# Designing an antibody Fv against a cyanobacterial nucleotidyl transferase domain

The target is a polymerase nucleotidyl transferase domain-containing protein from Cyanobacteriota.

Target sequence (residues named without a prefix): MTRQKLEVILQQVKSKLNELYEEQLESIILYGSQARGEAKMDSDIDILVVLKSAINPYAEIDRTSEFISQLCLDYDAVISRHFISAEAFTTQNSPFLHNIRQEGIVI

Starting Fv (heavy chain H: and light chain L:, each numbered sequentially): VH: QVQLVQSGAEVKKPGASVKVSCKASGYTSTMDSMHWVRQAPGQGLEWMGRITPFDGDTKYAPRLQDRVTMTRDTSTSTVYMELSSLRSEDTAVYYCARVPTFGNPEYWGQGTTVTVSS VL: DVVMTQSPLSLPVTLGQPASISCKSSQSPGEGKPLSSLHWFQQRPGQSPRRLIYKISNRDSGVPDRFSGSGSGTDFTLKISRVEAEDVGVYYCMQHTINLYTFGQGTRLEIK

Modelled complex:
Amino acid sequence: MTRQKLEVILQQVKSKLNELYEEQLESIILYGSQARGEAKMDSDIDILVVLKSAINPYAEIDRTSEFISQLCLDYDAVISRHFISAEAFTTQNSPFLHNIRQEGIVI
Amino acid sequence: QVQLVQSGAEVKKPGASVKVSCKASGYTSTMDSMHWVRQAPGQGLEWMGRITPFDGDTKYAPRLQDRVTMTRDTSTSTVYMELSSLRSEDTAVYYCARVPTFGNPEYWGQGTTVTVSS
Amino acid sequence: DVVMTQSPLSLPVTLGQPASISCKSSQSPGEGKPLSSLHWFQQRPGQSPRRLIYKISNRDSGVPDRFSGSGSGTDFTLKISRVEAEDVGVYYCMQHTINLYTFGQGTRLEIK
Repeated sequence: MTRQKLEVILQQVKSKLNELYEEQLESIILYGSQARGEAKMDSDIDILVVLKSAINPYAEIDRTSEFISQLCLDYDAVISRHFISAEAFTTQNSPFLHNIRQEGIVI
Repeated sequence: QVQLVQSGAEVKKPGASVKVSCKASGYTSTMDSMHWVRQAPGQGLEWMGRITPFDGDTKYAPRLQDRVTMTRDTSTSTVYMELSSLRSEDTAVYYCARVPTFGNPEYWGQGTTVTVSS
Repeated sequence: DVVMTQSPLSLPVTLGQPASISCKSSQSPGEGKPLSSLHWFQQRPGQSPRRLIYKISNRDSGVPDRFSGSGSGTDFTLKISRVEAEDVGVYYCMQHTINLYTFGQGTRLEIK
């Protein structure tokens, strides 16, 4: 996708997550091919949502499902999100988190 | 191409405040962070904080967070840095810098000299 | 707290010879590692800083290939394979996390 289209999508994601989570939202991190500058026209948008307090990731996926689905339809895009607490993001060591720490871009 | 133009030099007394502006031209995204970095005479670079123009989200250096405020005006593509309770050690050149979200080149303003003297 | 320590702080170099600048990060276990973004900046006399290298080893557009960055963990290096007169200035490393950006003290490169 074009950089302009990506930015419009990320603006709407950030606005909605700020509205839903308010003070609980620590950061939103773009990762994957979009963050590396290697994205193609059909590349996914990968985001990590960091929340300040302990979380149930399944509950947060459910809370955001309608919004994300509508955004995917509106822009003919695929948006993947993962949720993590700030503590877990700081302390856990997995290949997934290692890659995000190396390539991620805070939005 | 992006250009960052800062407001002119300022002379202030201790205890006053200063507000420096940074206007972007050629700017196409409000999601890119605008940073403020200062440099005292003969010293290195010190990060002061950043603002994301899209939503006004800010992070400040802990050492300055009680005295610094960053704001934006998206209609004029301008960000502002205000530093209050000025001291002589705040005498520095103040730079704004645009840090692109997606690996594009970053850009720096020309710097604004702030002199704090009695 | 992240502290970036550069060495040397002063680097006199003969024209055409290589130069190497070290940057070490004081990393805390667990905290302060959410993003590992290390950059190198050049400030020529009387000018604004300019980014040379982003994310450890990537040269910005227009930066000569005699500049290279490397490193991992807490140890990073900027190398200039053959120093030219235009390379005079102060070089800074900078590491940032989500919430904090920290410059090294700077290394003044001079032609001797």

All structures and binding effects described here are predicted by computer, and none has been measured.

## CDR-H1 and CDR-H2 along the target's first helix

Trial 1 makes the change H:M31F in CDR-H1, where the methionine rests against the target's L10 and Q11. The change is predicted to weaken binding greatly, so the starting Fv remains the working design. No reliable bound structure emerges for the variant. A rigid ring probably cannot follow the helix surface as the flexible methionine does.

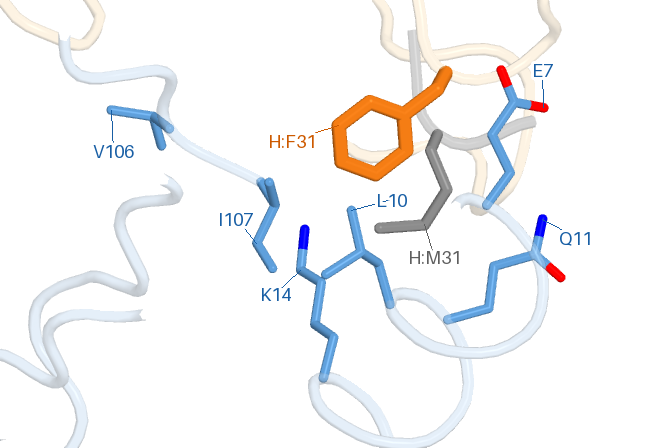
H:M31F near target L10 and Q11, with the old side chain in gray, the new one in orange and target residues in blue. Throughout, dashed lines are the polar contacts of just the one model drawn; a bond that most other predictions lack is treated as absent in the text.

Trial 2 tests H:D55Q in CDR-H2. The aspartate lies against K14, forms a salt bridge with it and hydrogen-bonds to N18. Think of this change as a predicted downgrade to binding. The variant's position on the target is uncertain, but glutamine is neutral, and losing the negative charge beside K14 is the likely cost.

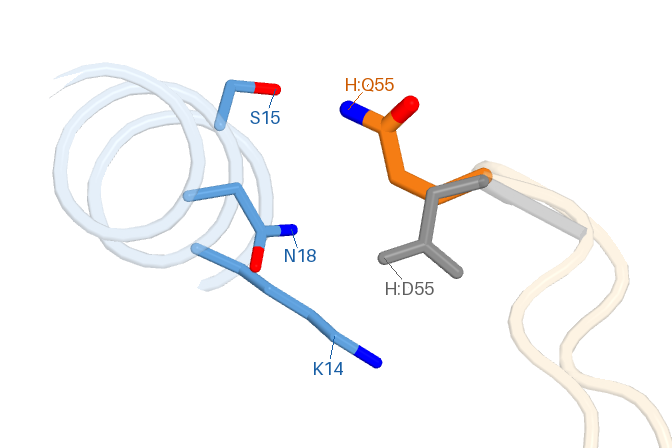
H:D55Q laid onto the earlier design's pose, beside target K14, S15 and N18.

Trial 3, H:F54Q, replaces the neighboring phenylalanine, which leans on Q11. The variant is classed as sharply lowering predicted affinity. Its contacts cannot be assigned with confidence, though a flexible, polar amide plausibly makes a poor substitute for a broad ring against the helix.

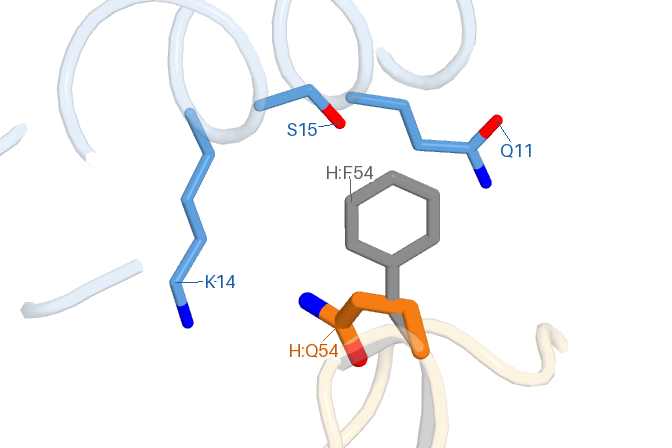
H:F54Q superimposed on the earlier design's pose, with target Q11, K14 and S15.

Trial 4, H:D55Y, returns to the aspartate that pairs with K14 and N18. In the modelled working design, tyrosine here seems highly unfavorable to binding, and no dependable complex is found. Like glutamine, it gives up the salt bridge, and its extra bulk may explain the larger penalty.

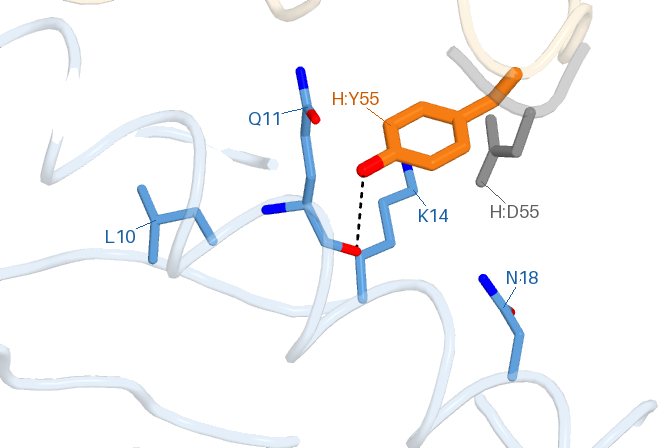
H:D55Y among target L10, Q11, K14 and N18.

## The CDR3 loops and the CDR-H2 contact with Q11

Trial 5 makes L:N99K in CDR-L3, where the asparagine hydrogen-bonds to E26 on a target strand. Once the change is made, the computed interaction is severely undermined. Lysine might look like a natural partner for glutamate, yet the variant has no convincing bound position. The site may need a short polar group at just the right distance.

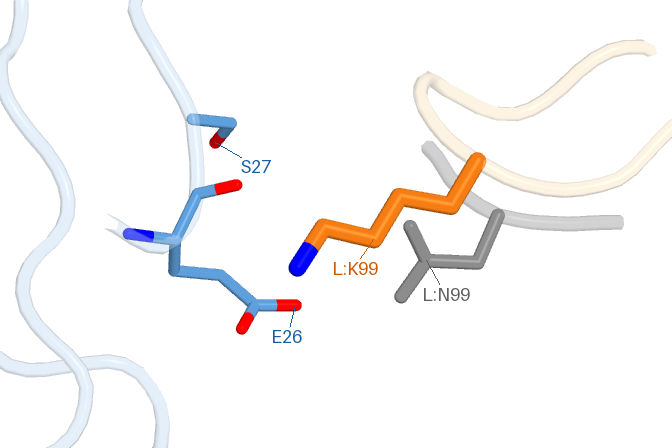
L:N99K laid onto the earlier design's pose, next to target E26 and S27.

Trial 6, H:F54L, swaps the ring that lies on Q11 for an aliphatic side chain. This is expected to weaken binding substantially. The model cannot place the variant reliably, but since leucine is also nonpolar, the result suggests that the ring's flat shape matters beyond its hydrophobicity.

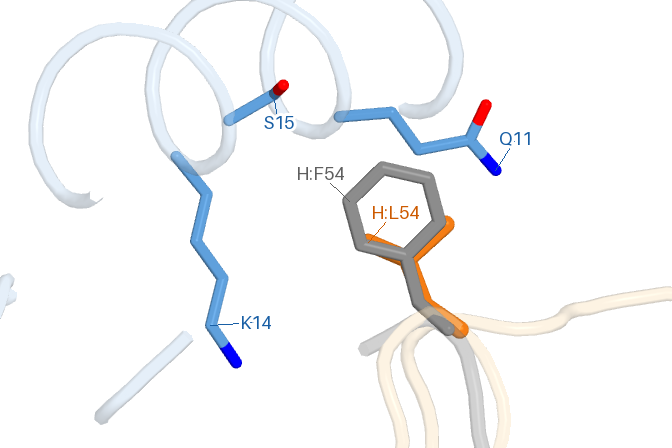
H:F54L facing target Q11, K14 and S15.

Trial 7 introduces H:T101L in CDR-H3, where the threonine sits against I105. This is a major upgrade to predicted binding, and the variant becomes the working design. Leucine keeps the I105 contact and also reaches I107. Elsewhere, L:L35 meets I29, while H:F102 loses L10 and L:K55 loses its hydrogen bond to the E103 backbone. A longer, wholly nonpolar side chain probably suits these isoleucines better than threonine with its hydroxyl.

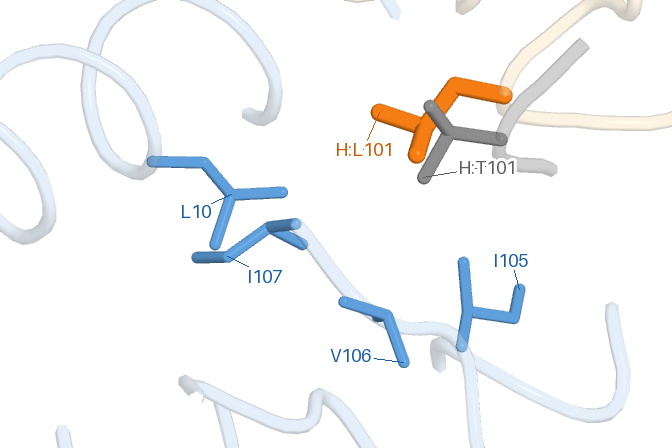
H:T101L with target L10, I105, V106 and I107.

## The light chain against the strands and C-terminal region

Trial 8 tests L:I98L in CDR-L3. In the working design, this isoleucine only grazes S27, F89 and V106. The variant is classed as roughly preserving predicted affinity and is not kept. Leucine settles against S27, which suggests that the site accepts either branching pattern.

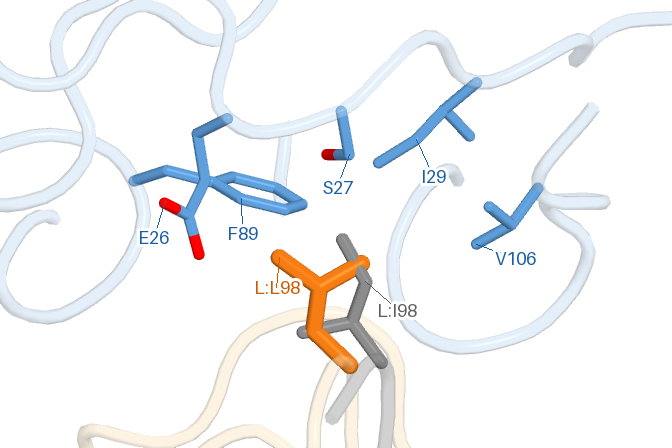
L:I98L near target S27, F89 and V106.

Trial 9, L:S36M, replaces a CDR-L1 serine that now makes only slight contact with R101. Methionine appears favorable to computed binding and joins H:T101L in the working design. It lies against both R101 and V106, so its long, flexible side chain likely covers nonpolar surface that serine cannot reach.

The surroundings shift too, which may contribute. L:P34 meets R101, while L:K33 and L:L35 lose their contacts with it and L:L35 leaves I29. H:F102 regains L10, and L:K55 again hydrogen-bonds to the E103 backbone.

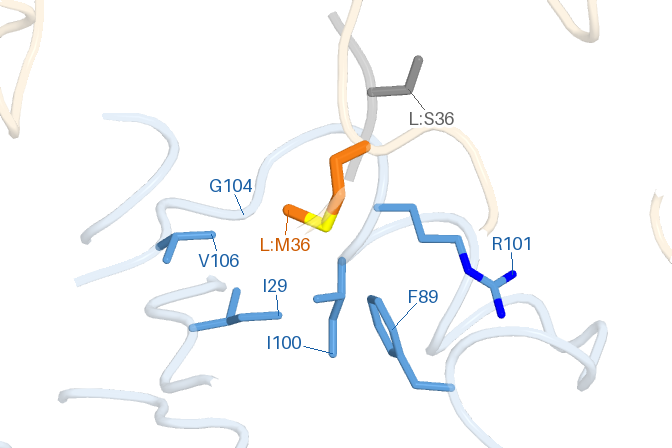
L:S36M among target I29, F89, I100, R101, G104 and V106.

Trial 10 makes L:K33N in the same loop, where the lysine just brushes T90. With this change, the modelled interaction is largely preserved, and the working design keeps lysine. Asparagine touches T90 just as lightly, while L:I98 trades E26 for I29. This side chain seems too peripheral to matter much.

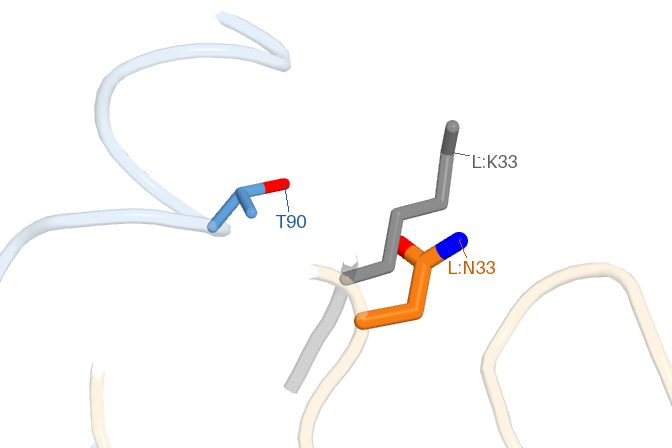
L:K33N beside target T90.

## The heavy chain around L10, Q11 and K14

Trial 11, H:M31N, revisits the methionine lying on L10 and Q11. It greatly weakens predicted binding and leaves no trustworthy bound structure. Asparagine is probably too short and polar to cover L10. Together with H:M31F, this points to a need for a side chain that is both nonpolar and pliable.

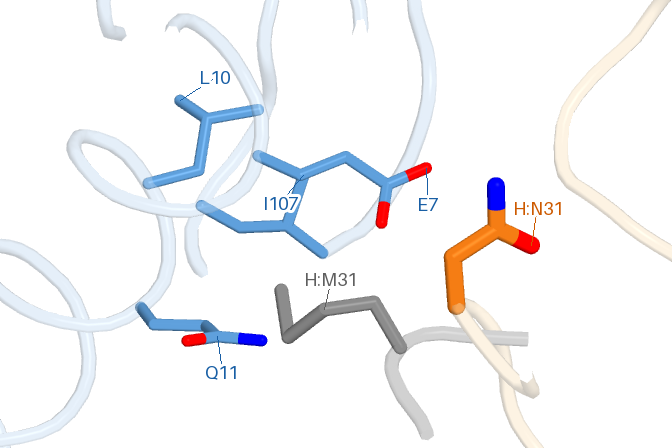
H:M31N overlaid on the earlier design's pose, with target E7, L10, Q11 and I107.

Trial 12 tests H:D57I in CDR-H2. In the working design, this aspartate presses against K14 and forms a salt bridge with it. Think of the change as about neutral for predicted binding; it is not carried forward. Isoleucine only skims K14 and N18, so this salt bridge appears dispensable, perhaps because H:D55 still supplies a negative charge.

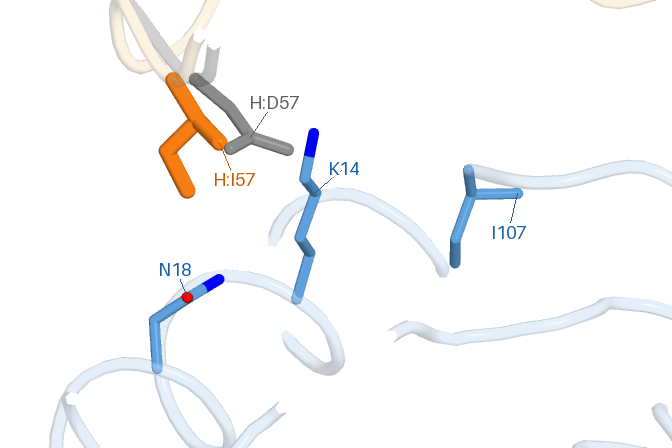
H:D57I near target K14, N18 and I107.

## CDR-L1 at R101 and V106

Trial 13, L:M36W, replaces the methionine that spans R101 and V106. The variant is classed as lowering predicted affinity, so methionine stays. Tryptophan makes only glancing contact with R101. L:L35 comes against R101 and G104, but L:P34 loses T90 and R101, and the L:K55 hydrogen bond to E103 disappears. The bulky indole seems to displace the loop instead of fitting where methionine sits.

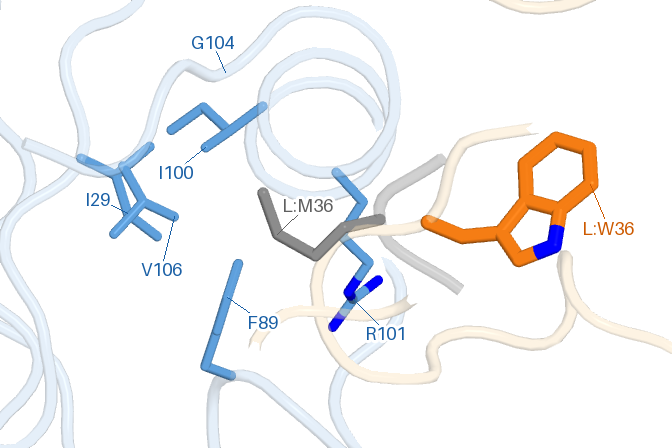
L:M36W with target F89, R101, G104 and V106.

## CDR-H2 at Q11 and V106

Trial 14 applies H:F54Q to the working design that now carries H:T101L/L:S36M, in which the ring still rests on Q11. Here too, glutamine seems unfavorable to computed binding, though less so than in trial 3. This time the variant can be placed: glutamine lies against Q11, but H:D55 no longer nestles against K14. The ring may help position its neighbor, and the improved contacts elsewhere may cushion its loss.

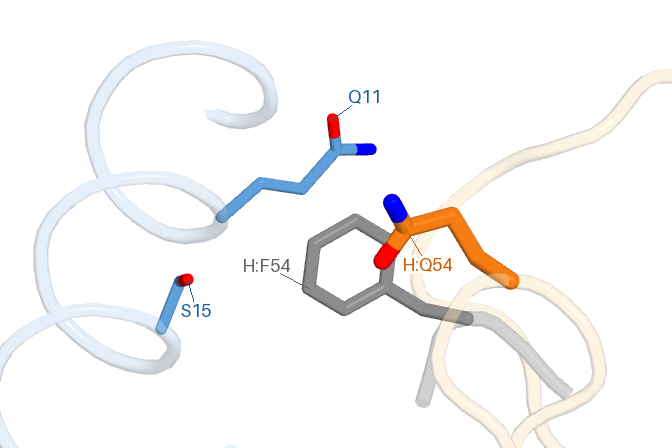
H:F54Q beside target Q11 and S15.

Trial 15, H:F54Y, adds a hydroxyl to the same ring on Q11. Once it is made, the predicted interaction stays about as it is, and phenylalanine is retained. Tyrosine keeps Q11, reaches K14 and hydrogen-bonds to it, while H:T30 gains hydrogen bonds to E7 and Q11. However, H:D55 loses its close fit against K14. The aromatic ring is probably what counts, since new hydrogen bonds often just replace those made to water.

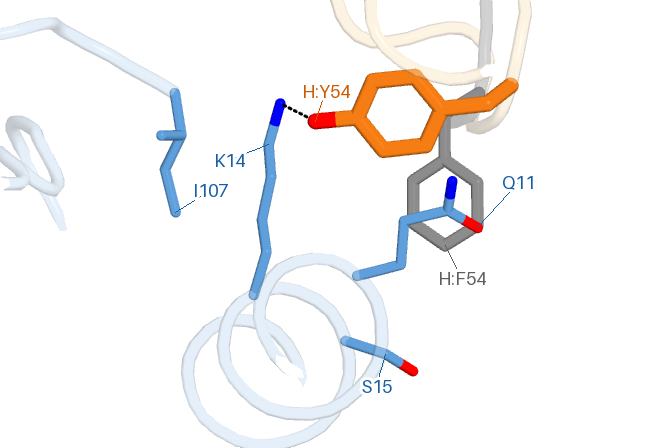
H:F54Y with target Q11, K14, S15 and I107.

Trial 16 makes H:R50Y, at an arginine that scarcely reaches V106. This leaves predicted binding essentially unchanged, and the working design stands. Tyrosine is equally marginal against V106, so the position probably contributes little. L:K55 gains a hydrogen bond to the backbone of the target's A35, with no evident benefit.

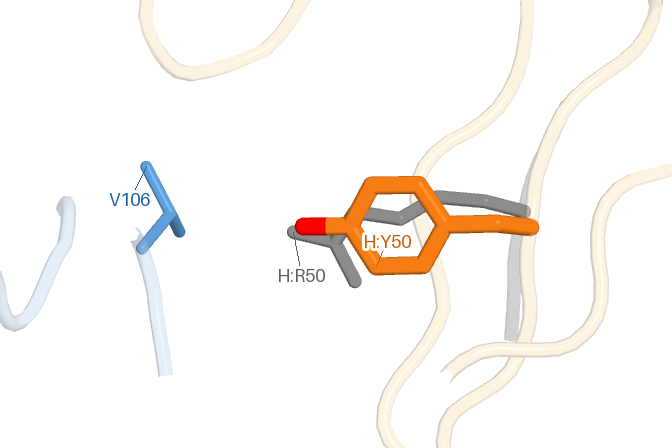
H:R50Y next to target V106.

## The interface as a whole

The best design is H:T101L/L:S36M. It is predicted to bind far better than the starting Fv, and its interface is modelled with confidence.

Final sequence: VH: QVQLVQSGAEVKKPGASVKVSCKASGYTSTMDSMHWVRQAPGQGLEWMGRITPFDGDTKYAPRLQDRVTMTRDTSTSTVYMELSSLRSEDTAVYYCARVPLFGNPEYWGQGTTVTVSS VL: DVVMTQSPLSLPVTLGQPASISCKSSQSPGEGKPLMSLHWFQQRPGQSPRRLIYKISNRDSGVPDRFSGSGSGTDFTLKISRVEAEDVGVYYCMQHTINLYTFGQGTRLEIK

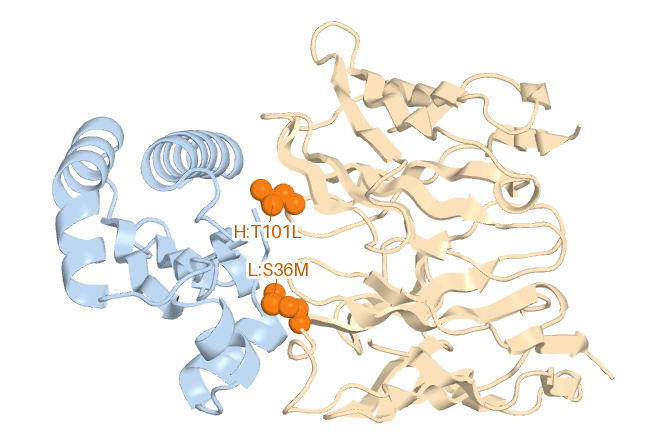
The final complex, with the target in pale blue, the binder in pale orange and the H:T101L/L:S36M side chains as orange spheres.

The predictions favor nonpolar side chains of moderate size against the target's C-terminal region: leucine at H:101 on I105, and methionine at L:36 across R101 and V106. Along the first helix, they favor a flexible methionine at H:31 on L10 and Q11, phenylalanine or tyrosine at H:54 on Q11, and a negatively charged aspartate at H:55 beside K14. At the strand bearing E26, they prefer the short, hydrogen-bonding asparagine at L:99. H:F102 also lies against R3, L6, L10, L30 and I105, although no trial tests its contribution.

The predictions disfavor a ring or a short amide at H:31, a nonaromatic residue at H:54, loss of the charge at H:55, tryptophan at L:36 and lysine at L:99. Positions H:50, H:57, L:33 and L:98 each tolerate the one replacement tried, with no clear gain in predicted binding.